The nanobody covered a surface of an ABM domain-containing protein from Dacrymycetaceae that ran from a helical face, acidic at one end, across a pair of prolines to a strand and the loop beyond it. All structures and outcomes here came from computational prediction, and real binding may differ.

Target sequence: MSDPNDKRFVVLATLHVNPAKVEAFEKIFRPFVASNRQEPGSIKFDVIVTPDKSEWHMFEVYRDEEAFEAHCDTLHHTEFHRIARDEKDPLFTKPPRVRLDYKIMSGLQLS

Starting nanobody: QVQLQESGGGLVQAGGSLRLSCAASGNISLKYTAGWYRQAPGKEREFVAAIILRDIAYYADSVKGRFTISRDNAKNTVYLQMNSLKPEDTAVYYCASDGEEYWGQGTQVTVSS

Predicted structure:
Amino acid sequence: MSDPNDKRFVVLATLHVNPAKVEAFEKIFRPFVASNRQEPGSIKFDVIVTPDKSEWHMFEVYRDEEAFEAHCDTLHHTEFHRIARDEKDPLFTKPPRVRLDYKIMSGLQLS
Amino acid sequence: QVQLQESGGGLVQAGGSLRLSCAASGNISLKYTAGWYRQAPGKEREFVAAIILRDIAYYADSVKGRFTISRDNAKNTVYLQMNSLKPEDTAVYYCASDGEEYWGQGTQVTVSS
Repeated sequence: MSDPNDKRFVVLATLHVNPAKVEAFEKIFRPFVASNRQEPGSIKFDVIVTPDKSEWHMFEVYRDEEAFEAHCDTLHHTEFHRIARDEKDPLFTKPPRVRLDYKIMSGLQLS
Repeated sequence: QVQLQESGGGLVQAGGSLRLSCAASGNISLKYTAGWYRQAPGKEREFVAAIILRDIAYYADSVKGRFTISRDNAKNTVYLQMNSLKPEDTAVYYCASDGEEYWGQGTQVTVSS
């Protein structure tokens, strides 16, 4: 049974980056991650990537669902997605995959 | 038991329009992510459109400019407005939620030339 007092909101996201666009993607993604980590409700934003840099996986943790909603409304979130979706120069080969509502299990996380 | 229900399919003349609906019930929410896929006979299921956080929308190249995905969170429902339909749009259309974990039964769209 999950802890009813643990309101942390977990997101697992995958971005499918066009290999020819990795440099352009990183140019906007690194500031986006930095800005996310400065949000009051952001607890963790960890990124791993496939060796060919075509799949970027994020493990994101927010204080609660309201904090995640606030993240979605930030200028840096809106601007990142506007640039990545530019029809003349799209950065993604597929839509982002976003999975939500996961649980953090006590004692099974890296410190 | 299926928790996503597609509706709105049917037979339509080329150049016509249809609006598909996908209603979720139970514990499935379409608030954050949902998508439309289609499968023609003898072909693999293919991506059509997705709507993610804050109504950010993505489309397959074959439907851009003709199809529009939208969502009504109060009704827990996602829509696909299909305009300027072509015979090659003929397929069973499926709704999928939340990272493609849940799928509906599909609704048939047939476009006659």

Numbering is sequential along each chain, not by an antibody scheme. The binder's CDR1 and CDR2 met the target's helical residues, including Glu65, Phe68, Glu69, Cys72, Asp73 and Arg85. CDR2 also covered target Pro95 and Pro96, while CDR3 lay beside the strand carrying target Arg97 to Arg99. Every replacement was made in the binder, and each step was compared with the baseline, the best design up to then.

The first step, Ile52Val/Leu53Lys, changed two CDR2 residues that had rested against target Pro96 and against target Phe68 and Cys72, respectively. It was predicted to impair binding severely. No reliable complex emerged. Shortening one hydrophobic side chain and charging its neighbour may have weakened the nonpolar contact, though their effects could not be separated.

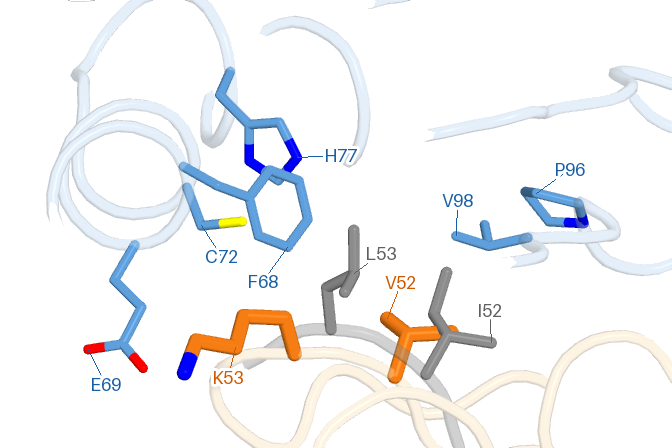
Ile52Val/Leu53Lys beside target Phe68, Cys72 and Pro96, with old side chains gray, new ones orange and target residues blue. Only one of the repeated predictions is pictured each time, with dashes for its possible hydrogen bonds; only those that persist from model to model count as bonds in the text.

Tyr32Lys/Asp98Tyr replaced a CDR1 tyrosine that hydrogen-bonded to target Glu65 and Glu69 and lay against target Phe68 and Leu100, along with a CDR3 aspartate that only grazed the target. The pair was predicted to impair binding. Lys32 formed a salt bridge with target Glu65 but lost the ring's packing, and Tyr98 added little contact. One charge pair was probably a poor exchange for the ring.

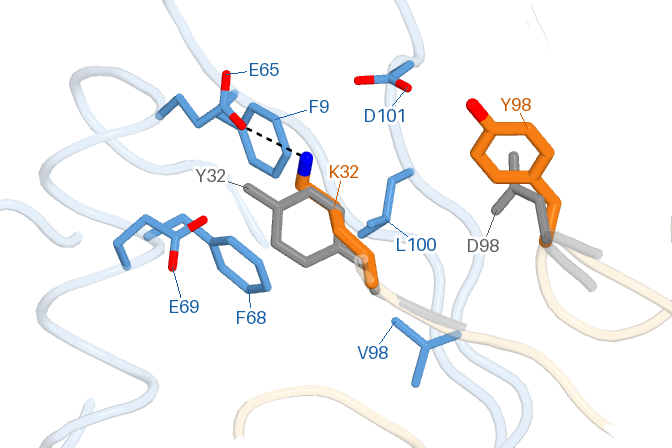
Tyr32Lys/Asp98Tyr with target Glu65, Phe68, Glu69, Val98 and Leu100.

In Tyr58His/Gly99Ala, the CDR2 tyrosine had covered target Arg85, Phe92, Pro95 and Pro96, and the CDR3 glycine's backbone had hydrogen-bonded to target Arg97. A large impairment of binding was predicted. The model found no convincing placement for the binder, so contacts could not show which replacement mattered.

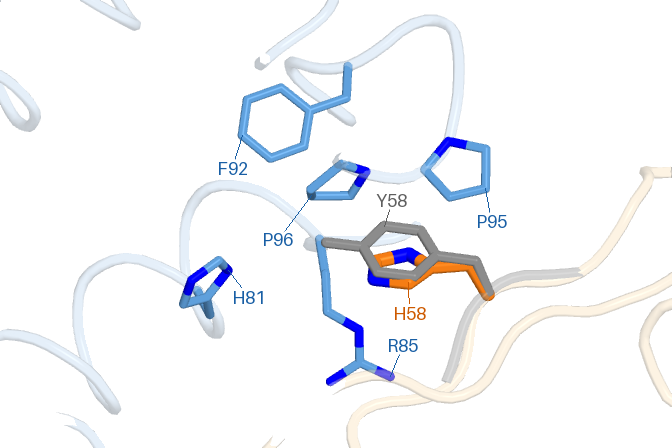
Tyr58His, laid onto the baseline pose, with target Arg85, Phe92, Pro95 and Pro96.

Thr33Asn/Arg54Gly altered a CDR1 contact with target Val98 and a CDR2 arginine that touched target Cys72 and formed salt bridges with Glu69 and Asp73. This was predicted to impair binding. Asn33 gained a hydrogen bond to the backbone of target Val98, but Gly54 hardly reached the helix. The lost salt bridges likely outweighed the new bond.

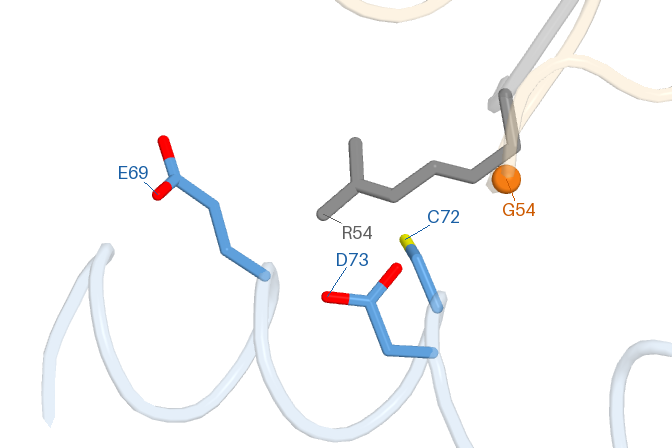
Arg54Gly with target Glu69, Cys72 and Asp73.

Tyr32Thr, made alone, removed the ring that spanned target Glu65, Phe68, Glu69 and Leu100. Binding was predicted to be impaired. Thr32 touched only target Leu100, and the binder's Lys31 lost its salt bridges to both glutamates. Despite a few new contacts elsewhere, this suggested that the tyrosine also helped hold CDR1 against the helix.

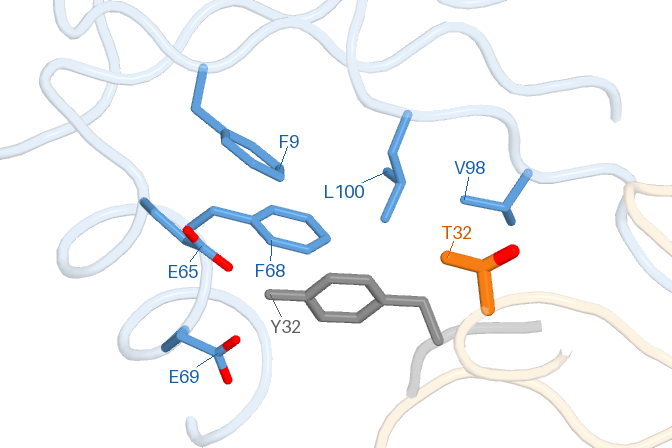
Tyr32Thr with target Glu65, Phe68, Glu69 and Leu100.

Arg54Asp reversed the charge that had paired with target Glu69 and Asp73. The reversal was predicted to impair binding. Asp54 still touched target Cys72, but the salt bridges were gone and its carboxylate sat near target Asp73. This acidic patch appeared to favor a positive partner.

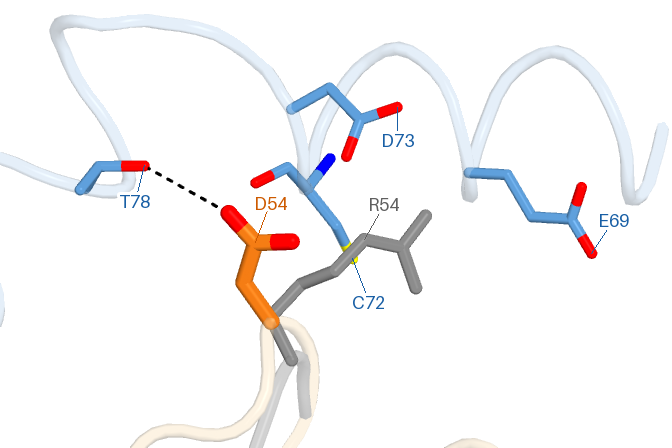
Arg54Asp with target Glu69, Cys72 and Asp73.

Tyr58Val put a small branched side chain in place of the ring over target Arg85, Phe92, Pro95 and Pro96. Here the prediction was impaired binding. Val58 reached only target Pro95, while the binder's Leu53 shifted from target Phe68 toward His81 and Val98. Valine seemed too small to cover the surface, which suits a broad, flat ring.

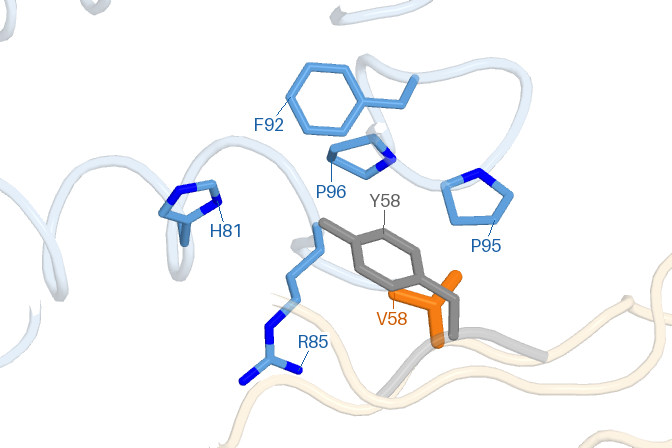
Tyr58Val with target Arg85, Phe92, Pro95 and Pro96.

Tyr32Phe/Tyr58His exchanged both tyrosines for other rings, one at the target's glutamates and one over its prolines. Together they were predicted to impair binding. Phe32 packed widely, including against target Phe9, but had no hydroxyl to bond with the glutamates. His58 kept target Arg85 and both prolines but lost Phe92. Either loss could have been responsible.

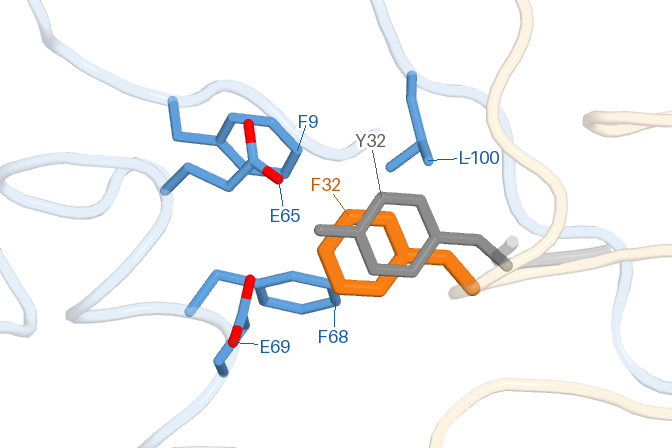
Tyr32Phe with target Phe9, Glu65, Phe68, Glu69 and Leu100.

Tyr32Leu/Asp98Glu swapped the ring against the target helix for an aliphatic side chain and lengthened the aspartate that skimmed target Val98 to Leu100. The model predicted that this would greatly impair binding, and it gave no dependable arrangement of the chains. Leucine's lack of both ring and hydroxyl was a plausible cause, although Glu98 may have contributed.

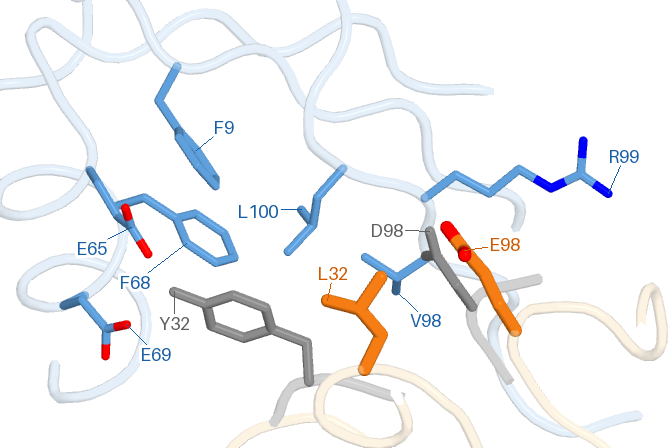
Tyr32Leu/Asp98Glu with target Glu65, Phe68, Glu69, Arg99 and Leu100.

Tyr32Ile/Thr33Ile changed adjacent CDR1 residues, which had contacted the target's glutamates, Phe68 and Leu100 on one side and its Val98 on the other. Binding was predicted to be badly impaired. With the binder's position uncertain, no new contacts could be assigned, but added hydrophobicity seemed no substitute for the tyrosine's shape and hydrogen bonds.

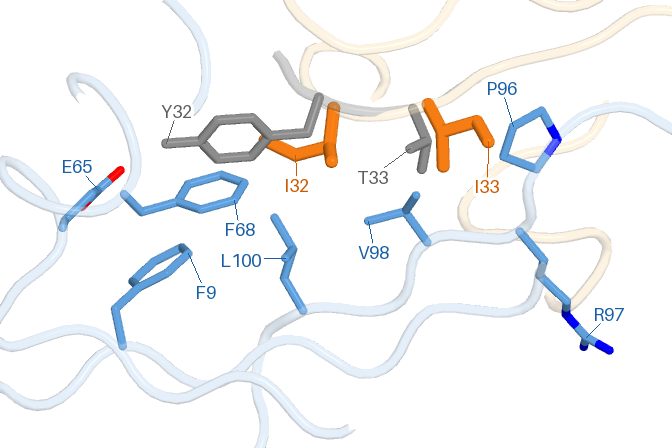
Tyr32Ile/Thr33Ile with target Glu65, Phe68, Val98 and Leu100.

Gly99Gln added a side chain where CDR3 had made only a backbone hydrogen bond to target Arg97. It was predicted to improve binding and became the baseline. Gln99 hydrogen-bonded to the backbone of target Pro96 and leaned on target Arg97. A long, neutral amide apparently suited this spot, where it could reach exposed backbone without adding charge.

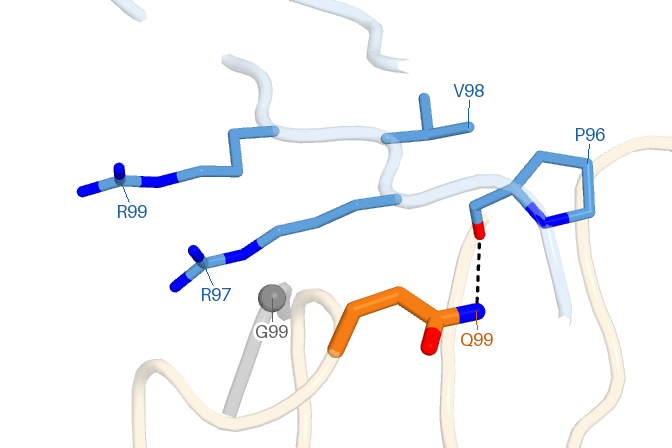
Gly99Gln with target Pro96, Arg97, Val98 and Arg99.

With Gln99 in place, Lys31Arg/Leu53Glu replaced the lysine paired with target Glu65 and Glu69 and the leucine then touching target Phe68, Cys72 and His77. The combination was predicted to impair binding. Arg31 kept only the bridge to target Glu69. Glu53 hydrogen-bonded to target His77 but left Phe68, and the binder's Ile52 came off target Pro96. The new polar contacts probably did not repay those losses.

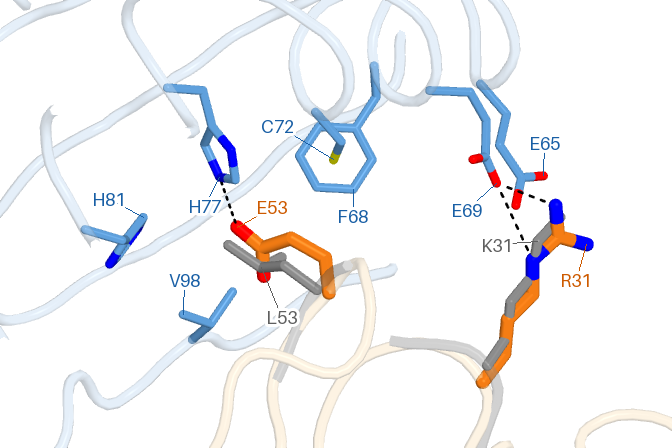
Lys31Arg/Leu53Glu with target Glu65, Phe68, Glu69, Cys72 and His77.

Tyr32Leu/Leu53Ile changed two residues that shared target Phe68, the tyrosine now also reaching target Phe9. A severe impairment of binding was predicted, and the complex could not be modelled with confidence. Leu32 had now given this result with two different partners, which pointed toward loss of the tyrosine without clearing Ile53.

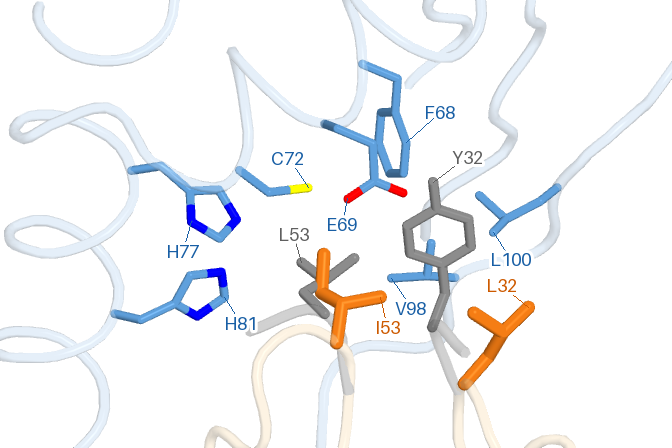
Tyr32Leu/Leu53Ile with target Phe68, Glu69, Cys72, His77 and Leu100.

Tyr32Glu placed an acid where the hydroxyl had bonded to target Glu65 and Glu69. On its own, it was predicted to impair binding sharply. No trustworthy pose remained. The likely reason was repulsion from the two target glutamates, compounded by loss of the ring's packing.

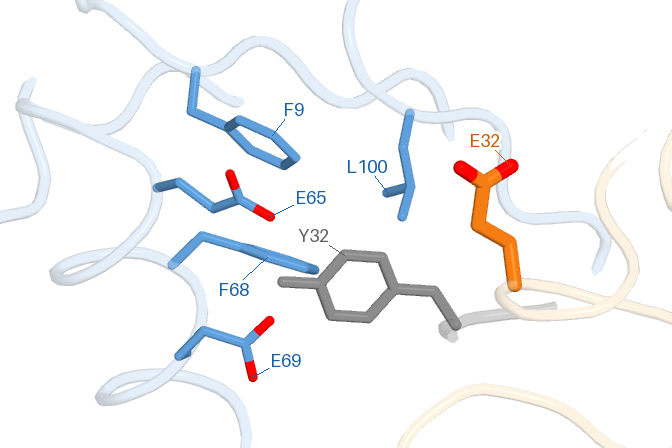
Tyr32Glu with target Phe9, Glu65, Phe68, Glu69 and Leu100.

Arg54Lys/Ala57Leu changed the CDR2 arginine at target Glu69, Cys72 and Asp73, and an alanine whose backbone bonded to target Arg85. The pair was predicted to improve binding, and both replacements entered the baseline. Lys54 kept a salt bridge to target Asp73 and lay against Glu69 and Cys72, while Leu57 kept the backbone bond. The positive charge was preserved, but the contacts did not explain the gain or show which replacement supplied it.

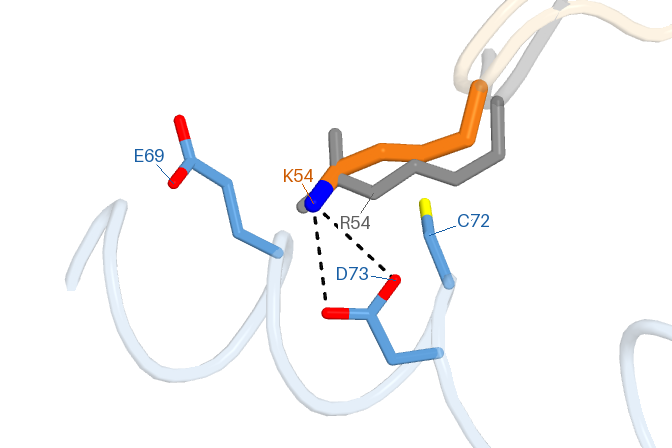
Arg54Lys with target Glu69, Cys72 and Asp73.

Gln99Gly/Glu101Arg removed the glutamine bonded to target Pro96 and reversed a CDR3 charge that had paired with target Arg97 and Arg99. This was predicted to improve binding, and both were carried forward. The binder's Arg101 sat near the like charge of target Arg99, but it packed against and hydrogen-bonded to target Asp101 and Tyr102. The restored Gly99 made a backbone-to-backbone bond with target Val98, and the binder's Asp98 gained hydrogen bonds to target Arg99, Leu100 and Asp101. CDR3 seemed to have settled along the strand and loop, outweighing the lost salt bridges, though neither replacement could take the credit alone.

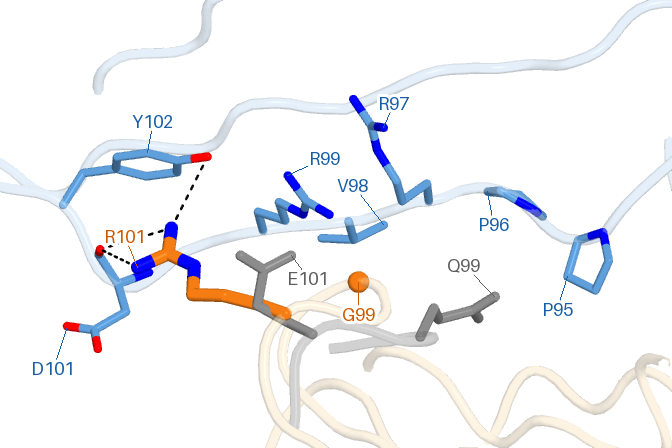
Gln99Gly/Glu101Arg with target Pro96, Val98, Arg99, Asp101 and Tyr102.

Tyr58Met/Arg101Glu replaced the ring on target Arg85, Pro95 and Pro96 and the arginine at target Asp101 and Tyr102. The prediction was that binding would be heavily impaired. Met58 lost target Pro96, the binder's Glu101 made only glancing contact, and its Asp98 let go of target Arg99. Two parts of the interface loosened together, which may explain the size of the effect.

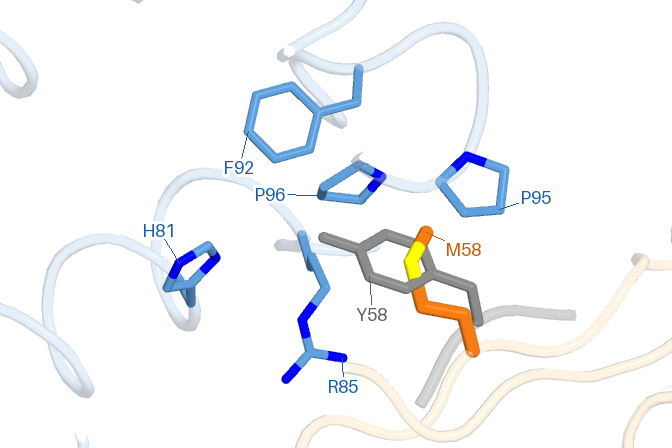
Tyr58Met with target Arg85, Pro95 and Pro96.

Lys54Gly/Tyr58Gly stripped away the lysine then bridging target Glu69 and Asp73 and the ring over target Arg85 and the prolines. It was predicted to impair binding greatly. Gly54 made no lasting contact, and Gly58 only brushed target Arg85. CDR2 had presumably lost both an electrostatic anchor and much of its packing surface.

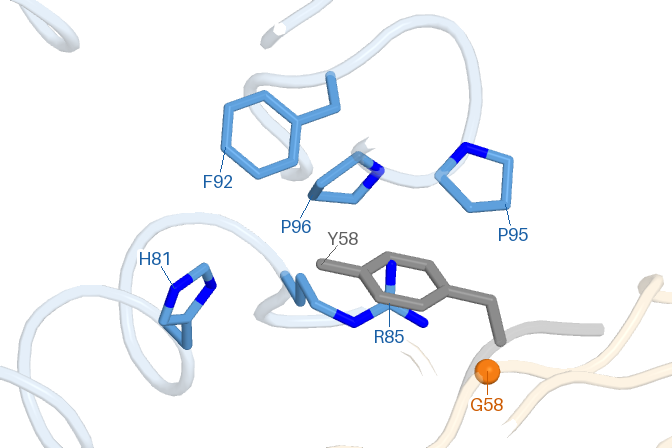
Tyr58Gly with target Arg85, Pro95 and Pro96.

The best design overall carried Arg54Lys/Ala57Leu/Glu101Arg, with position 99 back at glycine. It was predicted to improve binding greatly over the starting nanobody, and its interface was modelled with confidence.

Final nanobody: QVQLQESGGGLVQAGGSLRLSCAASGNISLKYTAGWYRQAPGKEREFVAAIILKDILYYADSVKGRFTISRDNAKNTVYLQMNSLKPEDTAVYYCASDGERYWGQGTQVTVSS

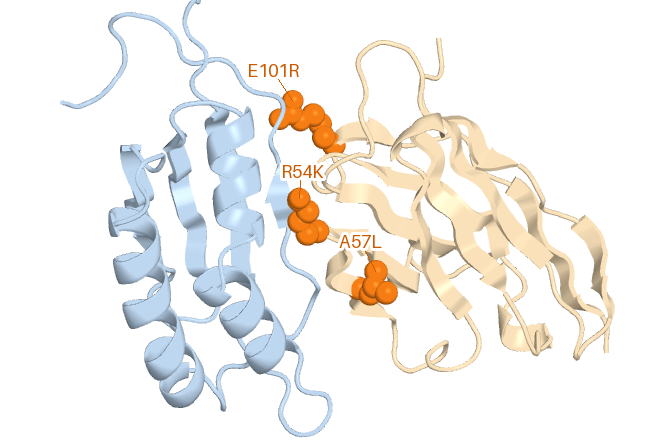
The whole final complex, with the target pale blue, the binder pale orange and side chains that differ from the start as orange spheres.

On this target, the predictions favored tyrosine at binder position 32, where one side chain covered target Phe9, Phe68 and Leu100 and hydrogen-bonded to Glu65 and Glu69. They also favored tyrosine at binder position 58, over target Arg85 and the prolines. Every variant lacking either tyrosine fared worse. The acidic helix was best met by positive side chains at binder positions 31 and 54, with hydrophobic Ile52 and Leu53 covering target Pro96, Phe68 and Cys72, although positions 31, 52 and 53 were changed only in pairs. The binder's Leu57 was retained without a clear role for its side chain.

Along the target's strand and loop, the predictions favored hydrogen bonds to the backbone. Glutamine at binder position 99 helped alongside Glu101, but glycine there with Arg101 did better, and Asp98 then joined the interface. The changes to avoid were acids facing the helix's carboxylates, smaller or nonaromatic substitutes for the tyrosines, and probably charge at binder position 53.